# A minibinder against Coq4 from Limnothrix

The target was Coq4 from Limnothrix, a protein of coenzyme Q (ubiquinone) biosynthesis. The site lay on the helices and connecting loops from its V98 to its Q142, a mixture of hydrophobic, polar and charged side chains.

Target sequence, possibly a single domain: MQKLPSLQFSGQLFSAETLFQWVDRLSDRLGLSQPPVVTREQLQACPPQSLGREWIELVTRHGYPLLTSGPRRKQLHDAIHVLTGYGTDDWGELEVQVFLLGCKFRHLHLPIVAGLLRRLGRSGQLTGPWRDRVQAAYRRGQAAADTFDPDNWPAEYLLDMPVVTVRECLGIPAQ

Starting binder, 72 residues: DEEDQKVFNEAFDIFFESKDFKEFKKKAKKIPIKNSKLKILFYLAFYLFFNNSPSDEELAEIAKKLEEEALK

Co-folded model of the target and the binder:
Amino acid sequence: MQKLPSLQFSGQLFSAETLFQWVDRLSDRLGLSQPPVVTREQLQACPPQSLGREWIELVTRHGYPLLTSGPRRKQLHDAIHVLTGYGTDDWGELEVQVFLLGCKFRHLHLPIVAGLLRRLGRSGQLTGPWRDRVQAAYRRGQAAADTFDPDNWPAEYLLDMPVVTVRECLGIPAQ
Amino acid sequence: DEEDQKVFNEAFDIFFESKDFKEFKKKAKKIPIKNSKLKILFYLAFYLFFNNSPSDEELAEIAKKLEEEALK
């Protein structure tokens, strides 16, 4: 019998891996899990500078697995890094999460943001005008919100298009 | 959820206008957050925006205080 993870104020609450496990479990219980949206083979076949090619190169460069389980938004997560240009380190992930909150608020983003802020603060990475970086990411998401739906955008139909063209079509402002 | 987006947009506006968490919390009281677990996470996230290096003990203390307030 599988139990829902409880909300805790320990290190488990602020672990991104624990939160992704909660998303997977909740998605399975609610029937929100989806078959793979894209395959490695599809992405590898895409032309240079396209959404699909940049996506597979990003996950390959960093040794990440291609996300093929859970809800659509999770499976498309690394493509958001390609579209926004935000890095894959903790700071870049914070920027992506805040961007997504500006596009379309989801409750599950808040624990992720809290965990990233704690890690960045403990590692001394919240320095300089870091509030301006957060604000810029949030307002960029707000600006995209009319045309970009992080849950439903048609990534699998845009794989062959240049990243710049996809970003413009989705209404995502340049960085 | 459009209502949740509006709530969160207002919260960020208040955050950028506020000098510290105390001022944020006072101004944000008017925002109706129905789910008490979400309310706790909401205030913890914004606490961390203002106080980026709390000890584990400090964070646990503020989380406990927020839980007590949410039960009222």

All structures here were modeled, and every effect on binding should be read as a prediction. Each mutant was made from the best design so far, called the baseline, and compared with it. The starting binder had no reliable placement on the target.

## Binder helices 1 and 3

F49M, in helix 3, left the binder's predicted hold neither tighter nor looser. Flexible methionine preserved the position's hydrophobic character, but neither version docked convincingly, and the baseline stayed.

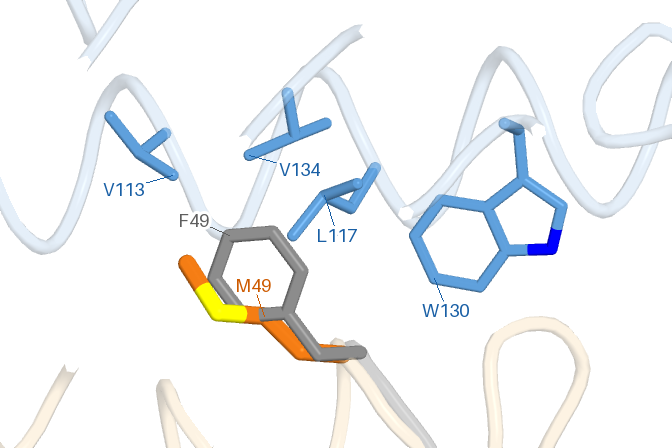
F49M near target V113, L117, W130 and V134, with the old side chain gray, the new one orange and target residues blue. Dashes in these pictures mark polar contacts in a single prediction; some don't hold up in repeat predictions, and the text doesn't count them.

F12L, in helix 1, likely made a poorer binder. Leucine offered less surface than the aromatic ring, though without a dependable pose no lost contact could be identified.

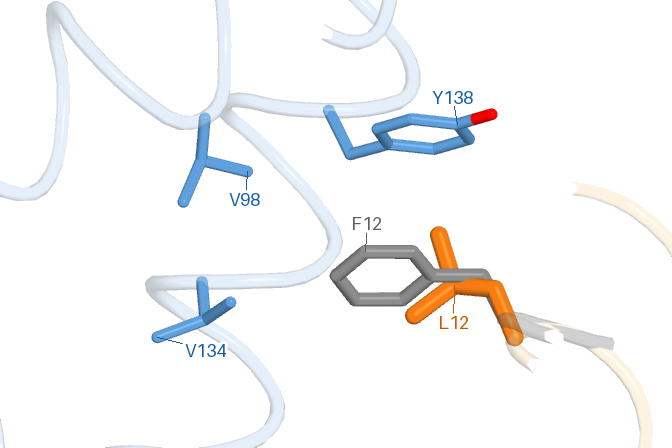
F12L near target V98, V134 and Y138.

With F16Y, also in helix 1, predicted affinity was maintained. The added hydroxyl could form hydrogen bonds, but the placement remained uncertain and the edit was set aside.

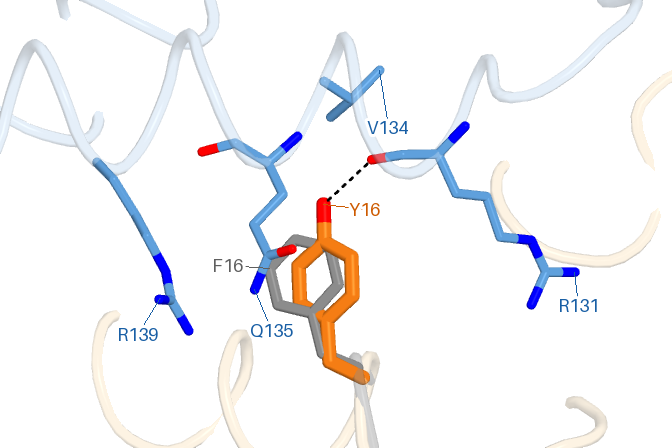
F16Y near target R131, V134, Q135 and R139.

F50G loosened the modeled hold. Glycine removed a side chain from helix 3 and tends to destabilize helices, either of which might have mattered. The binder still lacked a settled position.

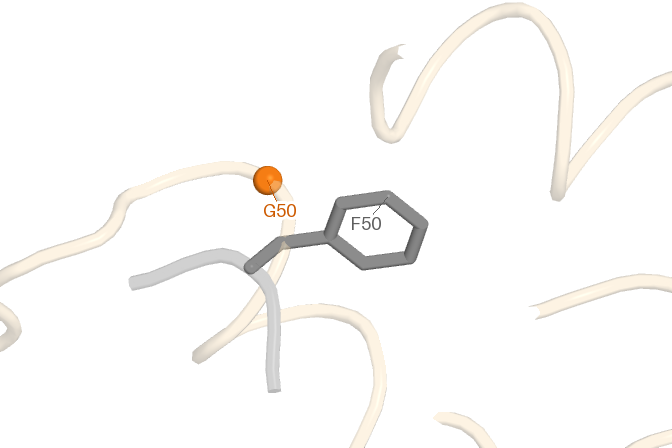
F50G, with the old binder overlaid on the new pose and no target residue near enough to draw.

Q5L was expected to bind more weakly. Leucine gave up a hydrogen-bonding amide in helix 1, but no trustworthy interface was available to explain the result.

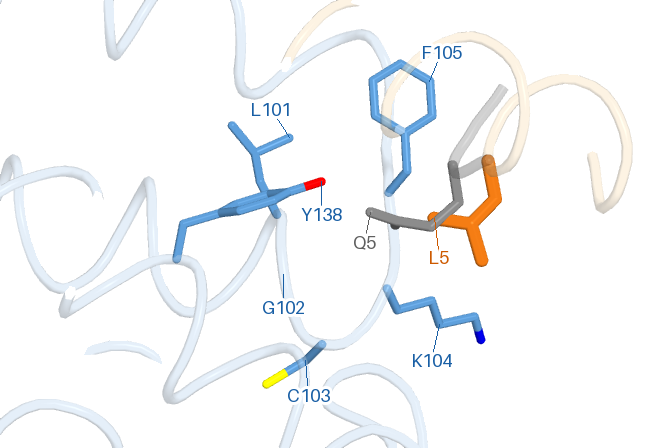
Q5L near target L101, K104, F105 and Y138.

F50Q worsened predicted affinity, again with docking unresolved. Glutamine suits helices, so this loss and that of F50G together suggested that the phenyl ring itself was useful.

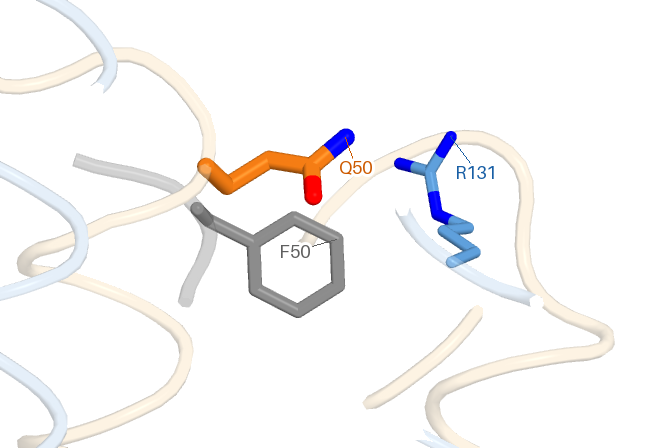
F50Q near target R131, with the old binder overlaid on the new pose.

F12W tightened the predicted hold and became the baseline. A defined pose emerged, with the tryptophan resting against target V98, V134 and Y138. Leucine, phenylalanine and tryptophan had fared in order of size, suggesting that this hydrophobic patch rewarded a broad ring.

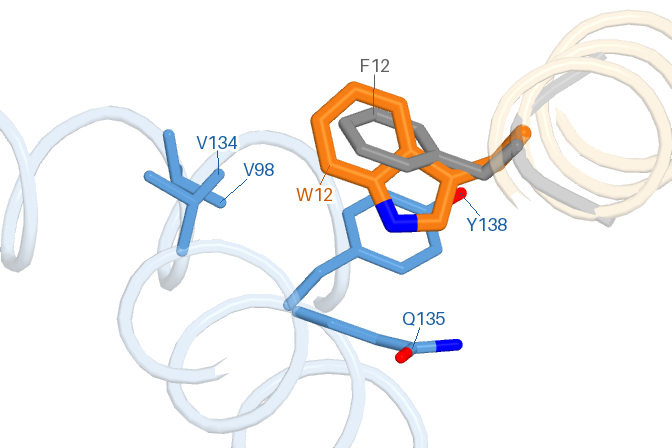
F12W among target V98, V134, Q135 and Y138.

## The binder's 52–54 loop and its flanking helices

N52P likely made a far better binder and was carried forward. The loop asparagine had touched target G121 and L126. Proline retained only L126, while binder W12 gained packing against target Q135. The local contacts hardly explained so large a gain; proline may have stiffened the loop in a shape that seated the binder well.

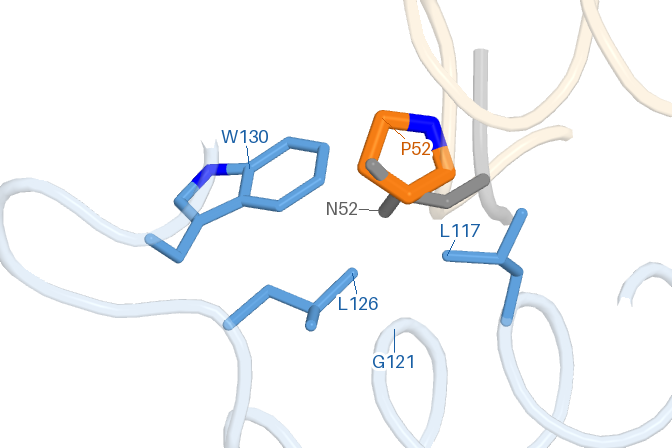
N52P beside target L117, G121, L126 and W130.

F49L sharply worsened predicted affinity. Phenylalanine had spanned target V113, L117 and V134, whereas leucine reached only L117. Binder W12 also lost its packing and hydrogen bond with target Q135, although binder S53 gained a hydrogen bond to the backbone of target R122. The shorter, branched side chain apparently filled this hydrophobic space poorly.

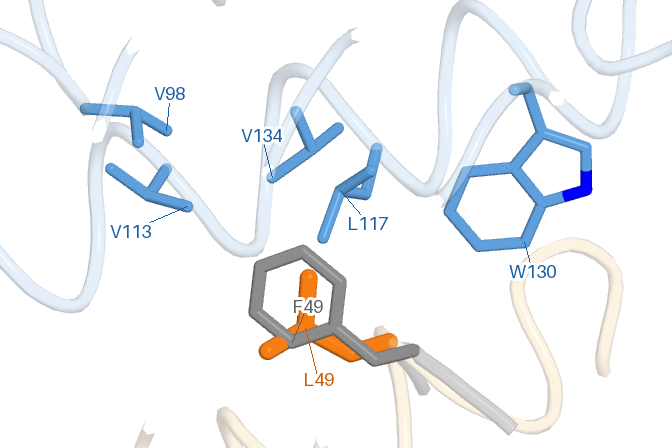
F49L among target V98, V113, L117, W130 and V134.

D56F, in helix 4, made the modeled hold much looser. Aspartate had formed salt bridges with target R118 and R122, while the uncharged ring only grazed R118. Packing was also lost between binder W12 and target Q135, and between binder L59 and target R118. The arginines probably favored a negative partner.

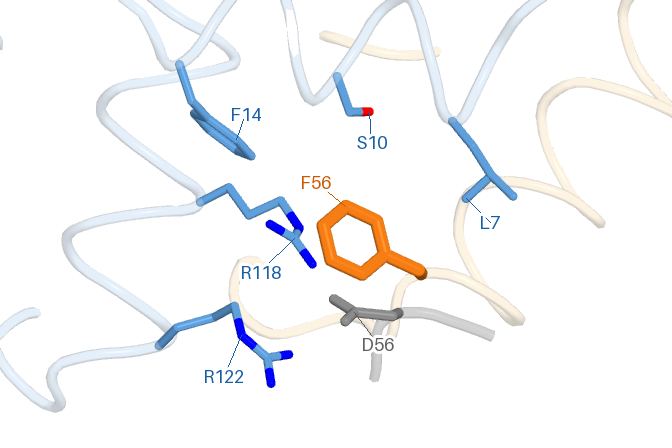
D56F near target R118, R122, L7, S10 and F14.

## Along helix 1 and across the helical bundle

F16Y, tried on the current baseline, likely made a better binder and was kept. Tyrosine preserved the ring's packing on target Q135 and added a hydrogen bond to target D132. The same edit had been neutral earlier, perhaps because a hydroxyl helps only when the binder is positioned to present it to a partner.

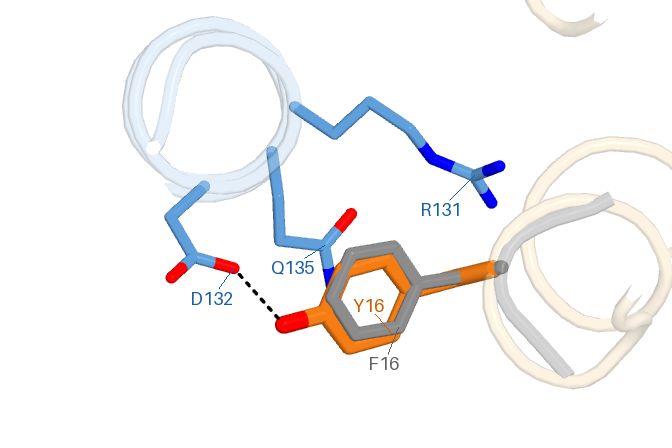
F16Y beside target R131, D132 and Q135.

F49Q with A63V greatly worsened predicted affinity, and the defined pose disappeared. Binder F49 had lain against target V113, L117 and V134, while A63 in helix 4 had no consistent target contact. A polar amide on that hydrophobic patch was a plausible cause, but valine, which suits helices less well than alanine, could have contributed.

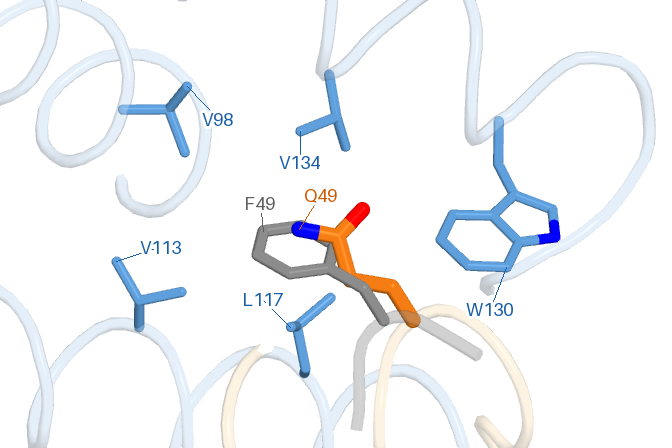
F49Q, from the double mutant, near target V98, V113, L117, W130 and V134.

F8M loosened the predicted hold. In helix 1, phenylalanine had nestled among target L101, F105, L110 and Y138. Methionine kept the aromatic neighbors but lost the leucines. The backbones of binder M8 and N9 gained hydrogen bonds to target Y138, while that of binder F15 lost one to target R131. The slender chain seemed to cover the site less well than a ring.

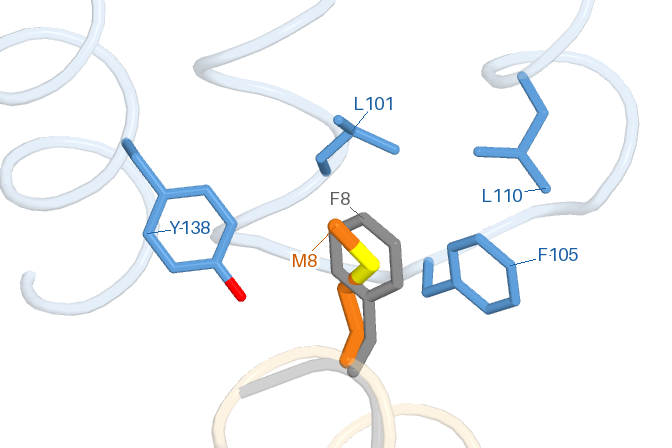
F8M among target L101, F105, L110 and Y138.

N9D was likely on par with the baseline and was not retained. Aspartate, similar in shape to asparagine, kept the hydrogen bonds to target Y138 and Q142, and binder L44 newly touched target F9. Hydrogen bonding appeared to matter more here than charge.

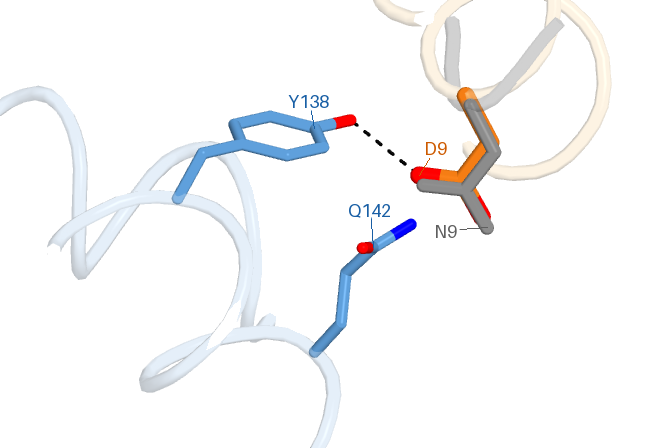
N9D beside target Y138 and Q142.

S18T, in the loop after helix 1, worsened predicted affinity. Serine had only brushed target R131, whereas threonine made a backbone hydrogen bond to it. The contacts did not account for the decline.

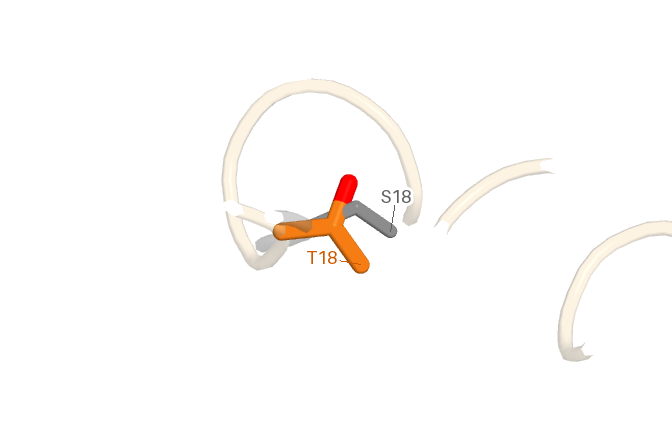
S18T, with no target residue near enough to draw.

## The flanks of the binding face

L48F with D56Y left the modeled hold about the same, so the baseline stood. In helix 3, the new phenylalanine kept leucine's contacts with target A114 and L117 and added R118. Tyrosine gave up the salt bridges to target R118 and R122 and scarcely met R118, which binder L59 also stopped touching. Meanwhile, binder F42 gained packing on target F105 and L110, and binder S53 hydrogen-bonded to the backbone of target R122. Given the D56F result, these gains may have offset the lost charge pairing, but neither edit was tested alone.

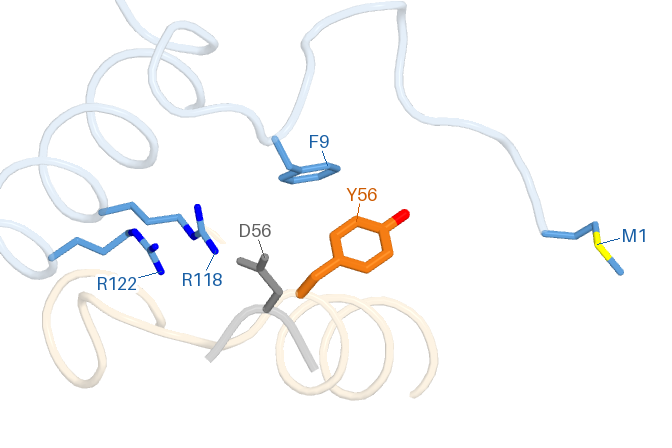
D56Y, from the double mutant, near target R118, R122, M1 and F9.

D4N with F42I likely made a better binder, and both edits were kept. In helix 1, aspartate had skimmed target F105 and H107, while neutral asparagine settled against F105. In helix 3, isoleucine made only glancing contact with target L110, as phenylalanine had. Binder L38 shifted from target H107 to F105, binder L48 gained target R118, and binder F49 gained target W130. The interface seemed to have repacked, and the benefit could not be assigned to either edit.

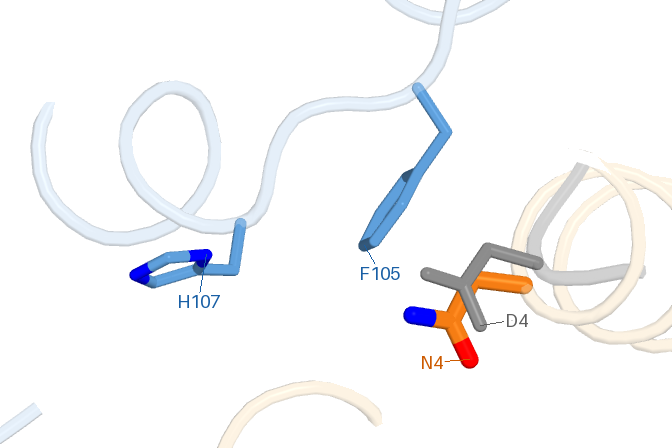
D4N, from the double mutant, beside target F105 and H107.

## The whole interface

That last mutant was the best design overall. It carried D4N, F12W, F16Y, F42I and N52P, had a confidently modeled interface, and was predicted to bind far better than the start.

Final binder: DEENQKVFNEAWDIFYESKDFKEFKKKAKKIPIKNSKLKILIYLAFYLFFNPSPSDEELAEIAKKLEEEALK

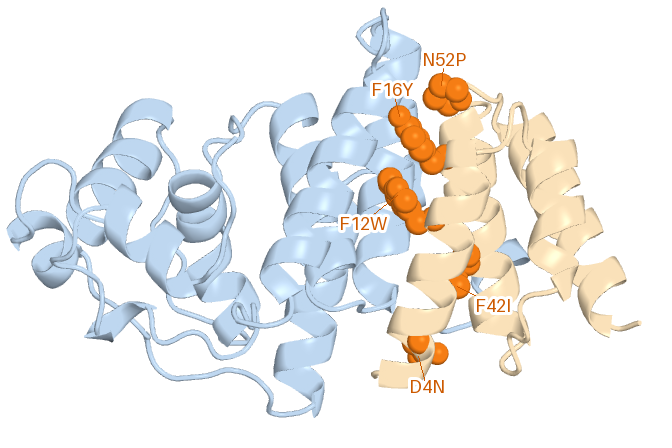
The final complex, with the target pale blue, the binder pale orange and side chains that differ from the start shown as orange spheres.

The predictions favored large aromatic side chains at the center of the binding face: binder F8 against target L101, F105, L110 and Y138; W12 against target V98, V134, Q135 and Y138; and F49 against target V113, L117, W130 and V134. Binder F50, which lay on target R131, was also preferred to glycine or glutamine.

Around this core, the models favored matched polar groups. Binder Y16 offered a hydroxyl to target D132, asparagine or aspartate at binder position 9 met target Y138 and Q142, and acidic binder D56 paired with target R118 and R122. In the final model, binder Q5 also hydrogen-bonded to the backbone of target L101 and F105, and binder D13 formed a salt bridge with target R139. Proline was strongly favored at binder position 52, beside target L117 and L126.

The predictions argued against leucine at binder positions 5, 12 or 49, methionine at 8, threonine at 18, and trading the charge at 56 for a ring without other changes. They also showed that a new contact did not guarantee a gain, and that an edit with no effect before a pose emerged could be worth trying again afterward.